# Reshaping a minibinder against a fungal lectin domain

The binder covers a patch of strands and loops where exposed aromatic side chains sit among polar and charged ones. The patch belongs to a ricin B lectin domain-containing protein from Agaricineae, and the binder is a 91-residue, three-helix design. Every structure and outcome here comes from computation, not experiment.

Target: MSPPDPSKTYYIRNNYLDQYLALNEFDLVVERNKVADGRHQWRFVPVHGHGATPAGYYIQNVATNKFLCLRKFTKSSDGMEDAWACTTPQFFKIQPQAGHFWIIFIDDATTQQQKYYLNCYINVFDFCNYHAYHTTNGCKEGSRRQWAFEPTT

Starting binder: GKLTKESQEKLNAIVDDLLAEFVKAFPDKLNEDKKKEFVEDVLKISKSIIKAFVGDDDDDDDDEEITLTDEQLQKIYNYFKKGIDELAKNQ

Predicted starting complex, target first:
């Protein structure tokens, strides 16, 4: 299973919801049905450290050129934070899982090896607007943090 | 930033209207727990929309109260009404 190609754009589908990461009309990060437009499409911009393979990626929206980020928020009491679209890029790691899925996360190397995973948000709507968010650890339903990268072309 | 009392009251009225639309769309499928979850989700998402209105990329003057315009309140209502309509289509 190959990492995403920086020359391509992708739909990013959540395994649990079977819906796609997008920016809504307010530039908020949501899960939606697939739409062939730039608000539903993303670039993986490689960030190289020491060595030939990328250390990680910025994840950039095709329509707005804004970047997925999880660090804009003050700490919530329940440990869940909304995902945002930011002008400043954030460094994500991706890791392959079984069945063509990936996990998308950040390492907080400053204090402890905490990982903040991109997860789907589950609300009363189930198939309606919501924000993607991170948690301090993995969620109980592992498919909620699993993402398929589908080339747009 | 906190909403003014007037803006919070107007937002609460919109949430009540949206709950009524939600109940109307799903008359035999909602218990009190689902209604409570709906209200909590709408309020949580509304906070994010309000942050998008005020441009929460600057951090300094957080003690100023936020006044929502009628246009902004209408945008919030329309967003959730569209969500309710989409859920109803998929039932």
């Amino acid at each position: 299973m190959s990492p995403p190609d920086p020359s391509k754009t992708y739909y990013i589908r959540n395994n649990y919801l079977d819906q796609y990461l997008a920016l809504n009309e307010f530039d908020l990060v949501v899960e939606r049905n697939k739409v062939a437009d730039g608000r539903h499409q993303w670039r993986f911009v490689p960030v190289h450290g020491h060595g030939a393979t990328p250390a990680g990626y910025y994840i950039q929206n095709v329509a707005t050129n804004k970047f997925l980020c999880l660090r804009k928020f003050t700490k919530s009491s329940d440990g869940m934070e909304d995902a945002w679209a930011c002008t400043t890029p954030q460094f994500f790691k991706i890791q392959p899982q079984a069945g063509h899925f990936w996990i998308i996360f950040i390492d907080d190397a400053t204090t402890q090896q905490q990982k903040y995973y991109l997860n789907c948000y589950i609300n009363v709507f189930d198939f309606c607007n919501y924000h993607a968010y991170h948690t301090t650890n993995g969620c109980k339903e592992g498919s909620r943090r699993q993402w398929a990268f589908e080339p747009t072309t | 930033g906190k909403l003014t009392k007037e803006s919070q009251e107007k937002l609460n009225a919109i949430v009540d209207d949206l709950l009524a639309e939600f109940v109307k769309a799903f008359p035999d499928k909602l218990n009190e727990d689902k209604k409570k979850e709906f209200v909590e989700d709408v309020l949580k998402i509304s906070k994010s929309i309000i942050k998008a209105f005020v441009g929460d990329d600057d951090d300094d003057d957080d003690d100023e109260e936020i006044t929502l315009t009628d246009e902004q309140l209408q945008k919030i209502y329309n967003y959730f009404k569209k969500g309710i309509d989409e859920l109803a289509k998929n039932q």

Helix 2 initially runs from the target's V124 and F125 to its F26 and W84, with helices 1 and 3 adding contacts alongside. Each round alters the parent, meaning the best design so far.

## Round 1: F38Y

F38, in helix 2, rests against the target's F125. The predicted effect of F38Y on binding is negative, and the parent stays. The variant cannot be placed reliably; perhaps the added hydroxyl is unwelcome in a nonpolar contact.

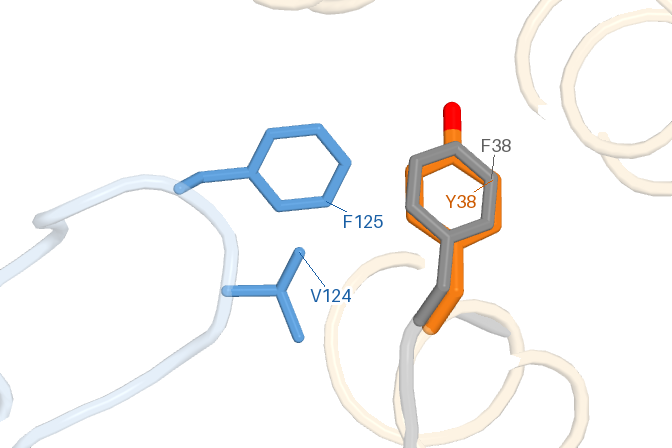
F38Y near the target's V124 and F125, with the old side chain gray, the new one orange and target residues blue. Only one of the repeated predictions is pictured each time, with dashes for its possible hydrogen bonds; the text counts only contacts that most of the models share.

## Round 2: Y79N

Y79, in helix 3, lies against the target's E25 and F26 and hydrogen-bonds to its N24, R32 and N129. The Y79N variant is predicted to bind far more weakly and is dropped. No trustworthy pose emerges. Asparagine can hydrogen-bond, but probably lacks the reach and broad face needed here.

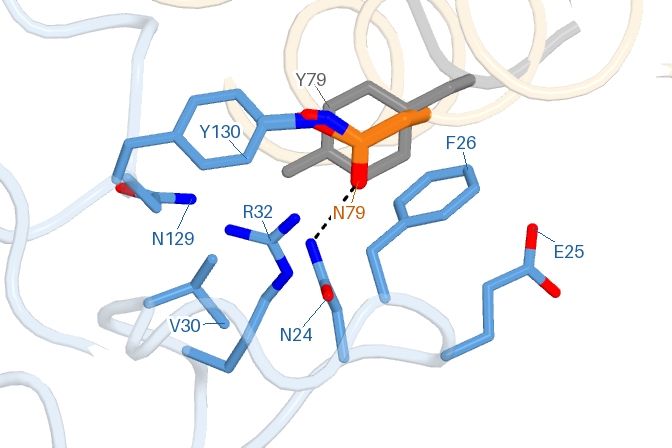
Y79N with the target's N24, E25, F26, R32 and N129.

## Round 3: F22H

F22, in helix 1, leans on the target's V124. F22H disfavors binding in the model, so phenylalanine remains. The histidine only grazes the target's F125, suggesting that a smaller, polar ring covers this hydrophobic loop poorly.

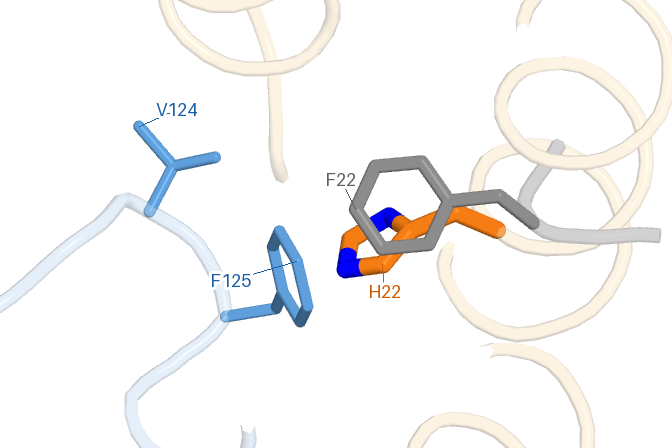
F22H beside the target's V124 and F125.

## Round 4: S48E and G83A

S48, in helix 2, touches the target's L28 and hydrogen-bonds to its D82, while G83, in helix 3, brushes its F125. The pair's computed effect is negative, and neither is kept. The binding mode becomes uncertain. Glutamate could repel D82, but the alanine may also contribute.

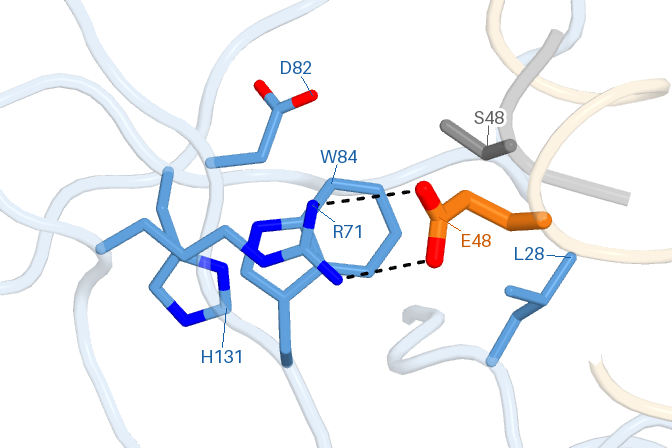
S48E with the target's L28, R71, D82 and W84.

## Round 5: S48Q

The same serine, next to the target's L28 and D82, now changes alone. S48Q gives a weaker predicted binder, and the parent stands. Glutamine keeps both contacts, but the binder's D41 loses its hydrogen bond to the target's Y121. The longer side chain may disturb the helix's seating without adding anything.

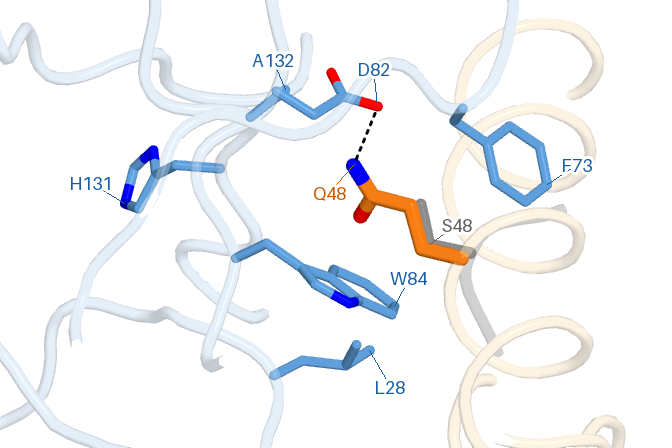
S48Q among the target's L28, F73, D82 and W84.

## Round 6: K34E

K34, in helix 2, contacts the target's V124. K34E has an essentially neutral influence on predicted binding and is not adopted. The glutamate just skims the target's F125. The binder's D56 gains a hydrogen bond to the target's T87 backbone, while D41 loses one to its V124 backbone and L87 leaves its F125. These changes may roughly cancel.

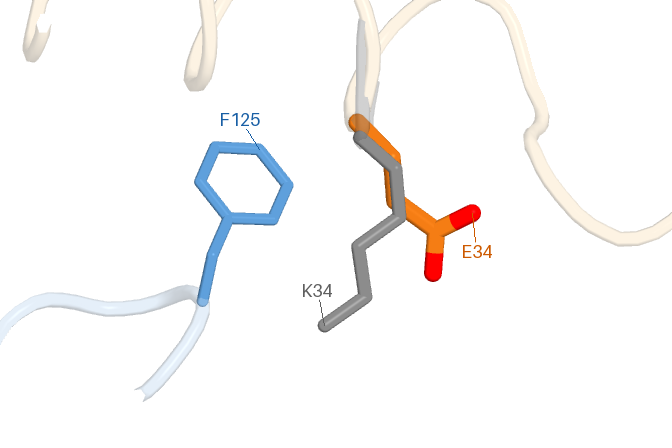
K34E near the target's F125, with the old binder laid onto the new pose.

## Round 7: A52I and L87F

A52, in helix 2, lightly touches the target's F26 and L28; L87, in helix 3, sits against its F125 and F127. The modelled effect is strongly negative, and both swaps are discarded. With no dependable pose, the cause is unclear: either the branched isoleucine or the larger ring might fit badly.

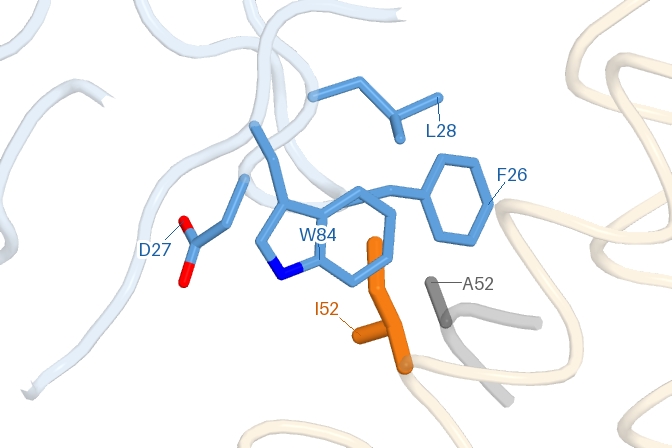
A52I with the target's F26, D27, L28 and W84.

## Round 8: S48K and D58P

S48 adjoins the target's L28 and D82, while D58, in the acidic loop after helix 2, has no consistent partner. This variant is a stronger predicted binder and becomes the parent.

The pose shifts. K48 forms a salt bridge with the target's D82 and lies along its L28, F73, W84 and Y133, while P58 settles against its R71, W84 and C86. The binder's K44 also pairs with D82, and K47 reaches the target's F73. Lysine offers a nonpolar stem and a complementary charge, which may explain the contrast with glutamate and glutamine. Proline may steady the loop, however, and the two contributions cannot be separated.

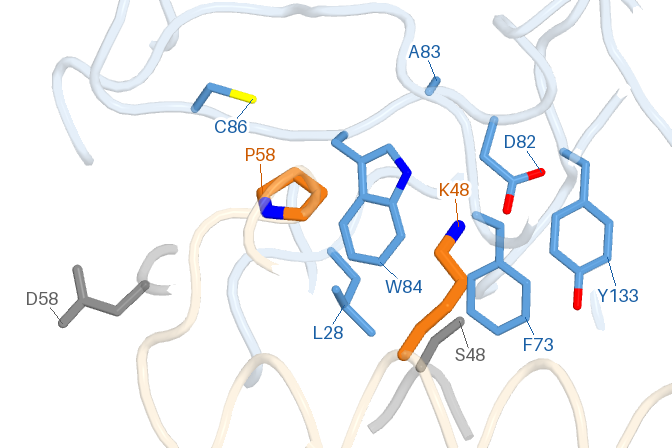
S48K and D58P with the target's L28, F73, D82, W84 and C86.

## Round 9: K44H

K44, in helix 2, now touches the target's F73 and Y133 and makes a salt bridge with its D82. K44H favors binding in the prediction and is carried forward. Histidine keeps the F73 contact and hydrogen-bonds to D82, against which the binder's K48 now also rests. With K48 already supplying a charge, a compact polar ring may suit this spot better than another lysine.

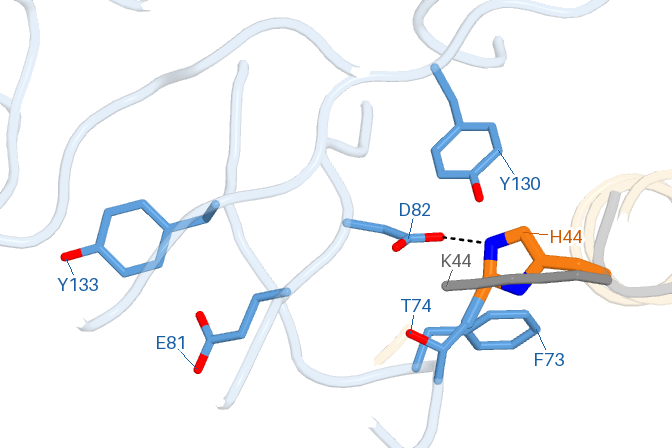
K44H with the target's F73, T74, D82 and Y133.

## Round 10: I45L and K47R

In helix 2, I45 only brushes the target's N123 and C128, and K47 lies on its F73. The computed effect of these swaps is negative, so the parent is unchanged. Yet L45 reaches the target's Y130, and R47 keeps F73 while adding a salt bridge to its D78. These contacts do not explain the decline.

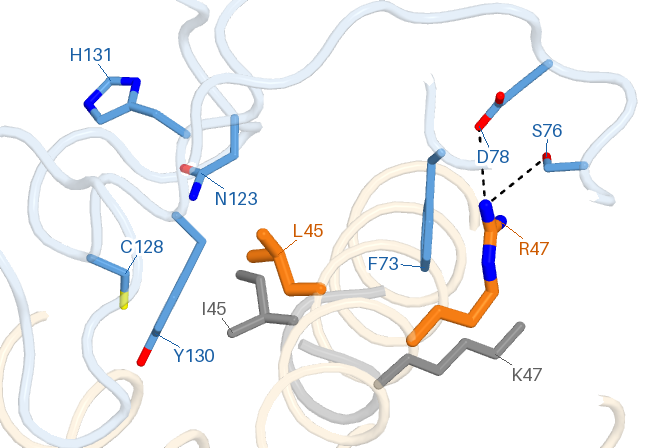
I45L and K47R with the target's F73, D78, N123 and Y130.

## Round 11: E37D, K75E and Y79M

E37, in helix 2, touches the target's V124. In helix 3, K75 rests on its F26, and Y79 meets its N24, E25, F26 and R32. The variant is expected to bind far more weakly and is set aside.

The binder adopts a different pose: D37 pairs with the target's R144, E75 has no regular partner, and M79 grazes its V124 and F125. Losing the tyrosine is a plausible cause, given round 2, though the other swaps may matter too.

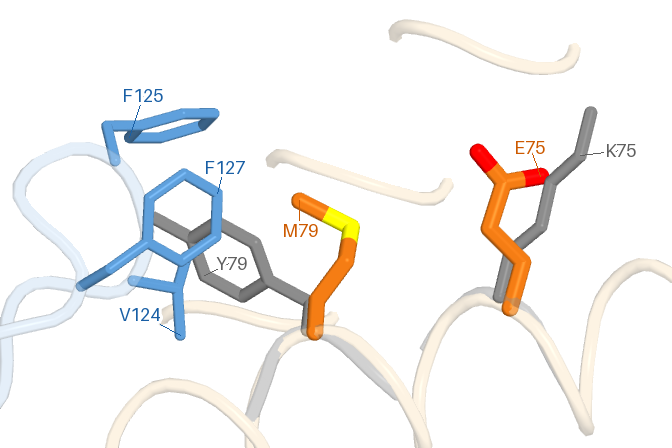
Y79M and K75E with the target's V124, F125 and F127, the old binder laid onto the new pose.

## Round 12: I45L

I45, in light contact with the target's N123 and C128, now changes alone. I45L disfavors modelled binding and is not retained. Leucine sits more firmly against C128, so the contacts again offer no explanation.

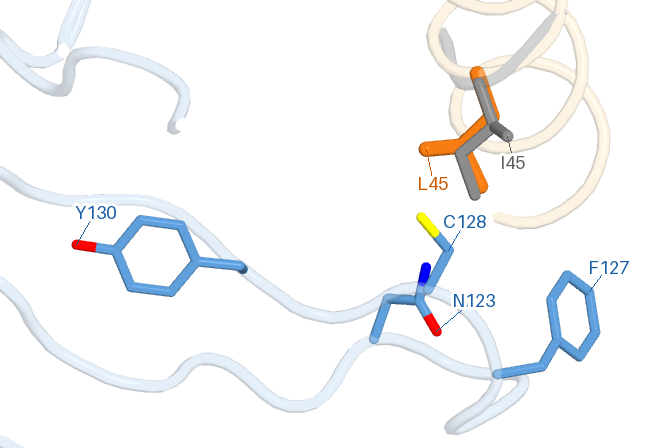
I45L with the target's N123, F127, C128 and Y130.

## Round 13: I45L, K47R and A52F

I45 skims the target's N123 and C128, K47 touches its F73, and A52 now rests on its F26. The predicted effect is positive, and all three swaps enter the parent.

L45 meets the target's Y130, R47 its F73 and T74, and F52 its F26 and D27. The binder's D57 gains contact with the target's T87, although K48 leaves F73 and Y79 loses its hydrogen bond to the target's R32. Only A52F distinguishes this variant from round 10, so it makes the difference in this background, probably by covering more of the surface around F26. Whether the other two help is unresolved.

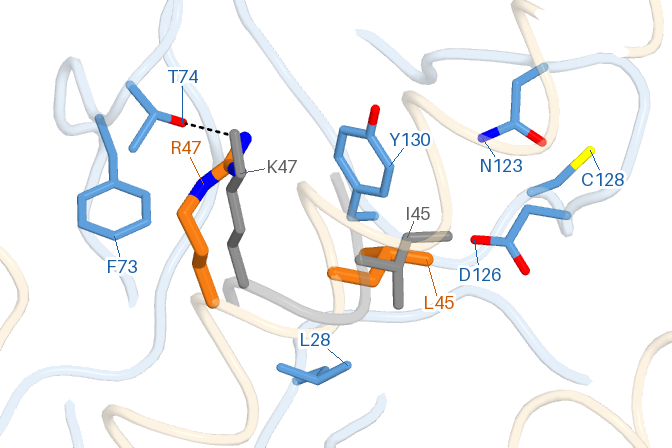
I45L and K47R with the target's F73, T74, C128 and Y130.

## Round 14: D59A, Y79L and L87M

The loop's D59 forms a salt bridge with the target's R71, Y79 engages its N24, E25 and F26, and L87 touches its F125. This variant is a far weaker predicted binder and goes no further.

In the shifted pose, A59 still touches R71 and M87 meets the target's F125 and F127, but L79 keeps only F26. The binder's D57, P58 and K75 also lose contacts. Removing both the salt bridge and the tyrosine's hydrogen bond probably hurts, though no swap is isolated.

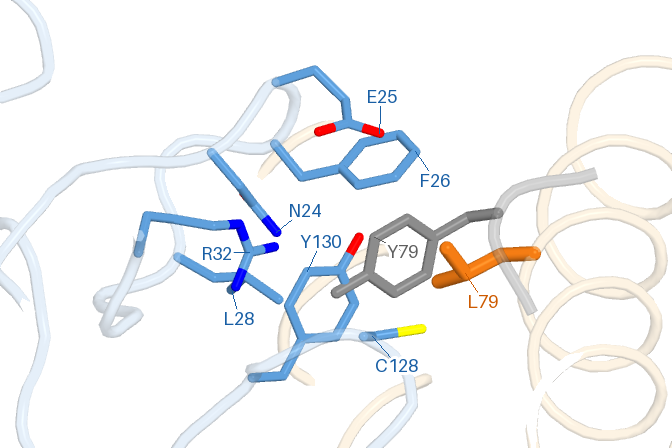
Y79L with the target's N24, E25, F26 and R32.

## Round 15: K51Y, D57E and G83E

K51, in helix 2, lies against the target's F73 and W84. The loop's D57 touches its C86 and hydrogen-bonds to its T87, and G83 grazes its F127. Together the swaps have little influence on computed binding, and the parent stays.

Y51 keeps the same partners, E57 preserves the hydrogen bonds, and E83 touches F127 and forms a salt bridge with the target's R32. That gain may be offset as the binder's K75 leaves the target's F26 and L87 leaves its F125.

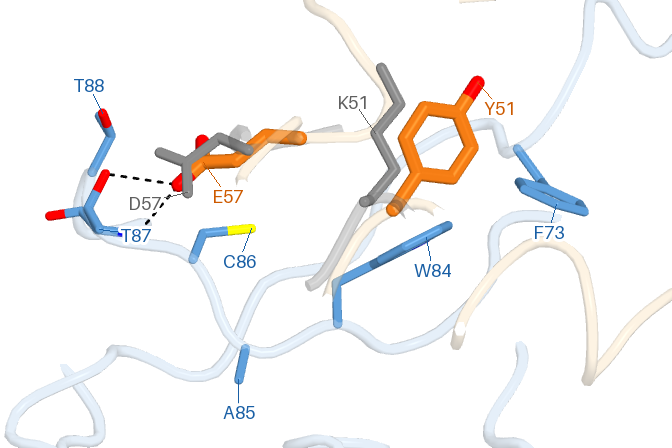
D57E and K51Y with the target's F73, W84, C86 and T87.

## Round 16: I49K and F52L

In helix 2, I49 covers the target's F26 and L28, and F52 its F26 and D27. The predicted effect is strongly negative, and neither swap is kept. No reliable pose is found. Putting a charge against hydrophobic residues and removing the neighboring ring could each be costly.

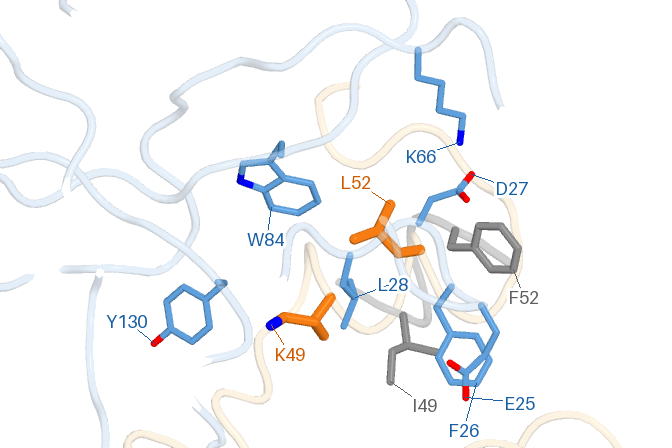
F52L and I49K with the target's F26, D27 and L28, the variant laid onto the earlier design's pose.

## What this target wants

The best design comes from round 13 and carries K44H, I45L, K47R, S48K, A52F and D58P. It is predicted to bind far better than the start, with a confidently modelled interface.

Final binder: GKLTKESQEKLNAIVDDLLAEFVKAFPDKLNEDKKKEFVEDVLHLSRKIIKFFVGDDPDDDDDEEITLTDEQLQKIYNYFKKGIDELAKNQ

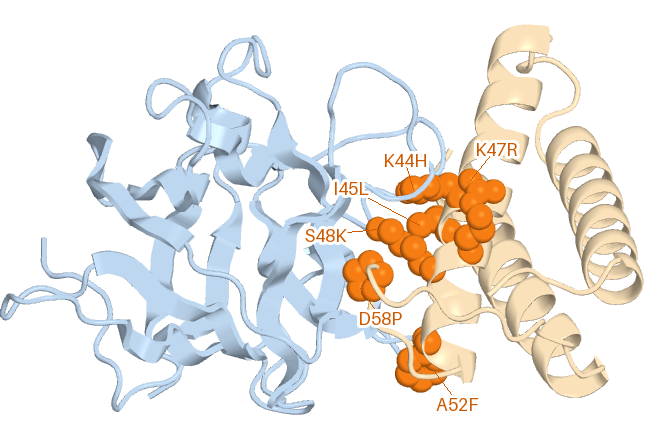
The final complex, target pale blue and binder pale orange, with side chains that differ from the start as orange spheres.

The predictions favor hydrophobic cover for the target's F26, supplied by the binder's I49, F52 and F53. Beside it, position 79 prefers tyrosine, whose ring meets F26 while the residue hydrogen-bonds to the target's N24; every variant replacing it fares far worse. Against the target's V124–F127 loop, phenylalanines at binder positions 22 and 38 do better than the more polar rings tried.

Near the target's D82, the favored arrangement is histidine at binder position 44 and lysine at 48. The lysine arrives together with P58, which lies on the target's W84 and C86, flanked by D57 bonding to its T87 and D59 pairing with its R71.

The predictions argue against glutamine at 48 and I45L alone and, less certainly because they come with other swaps, against an acid at 48, a charge at 49, or isoleucine or leucine at 52. An extra contact or salt bridge does not by itself ensure better predicted binding.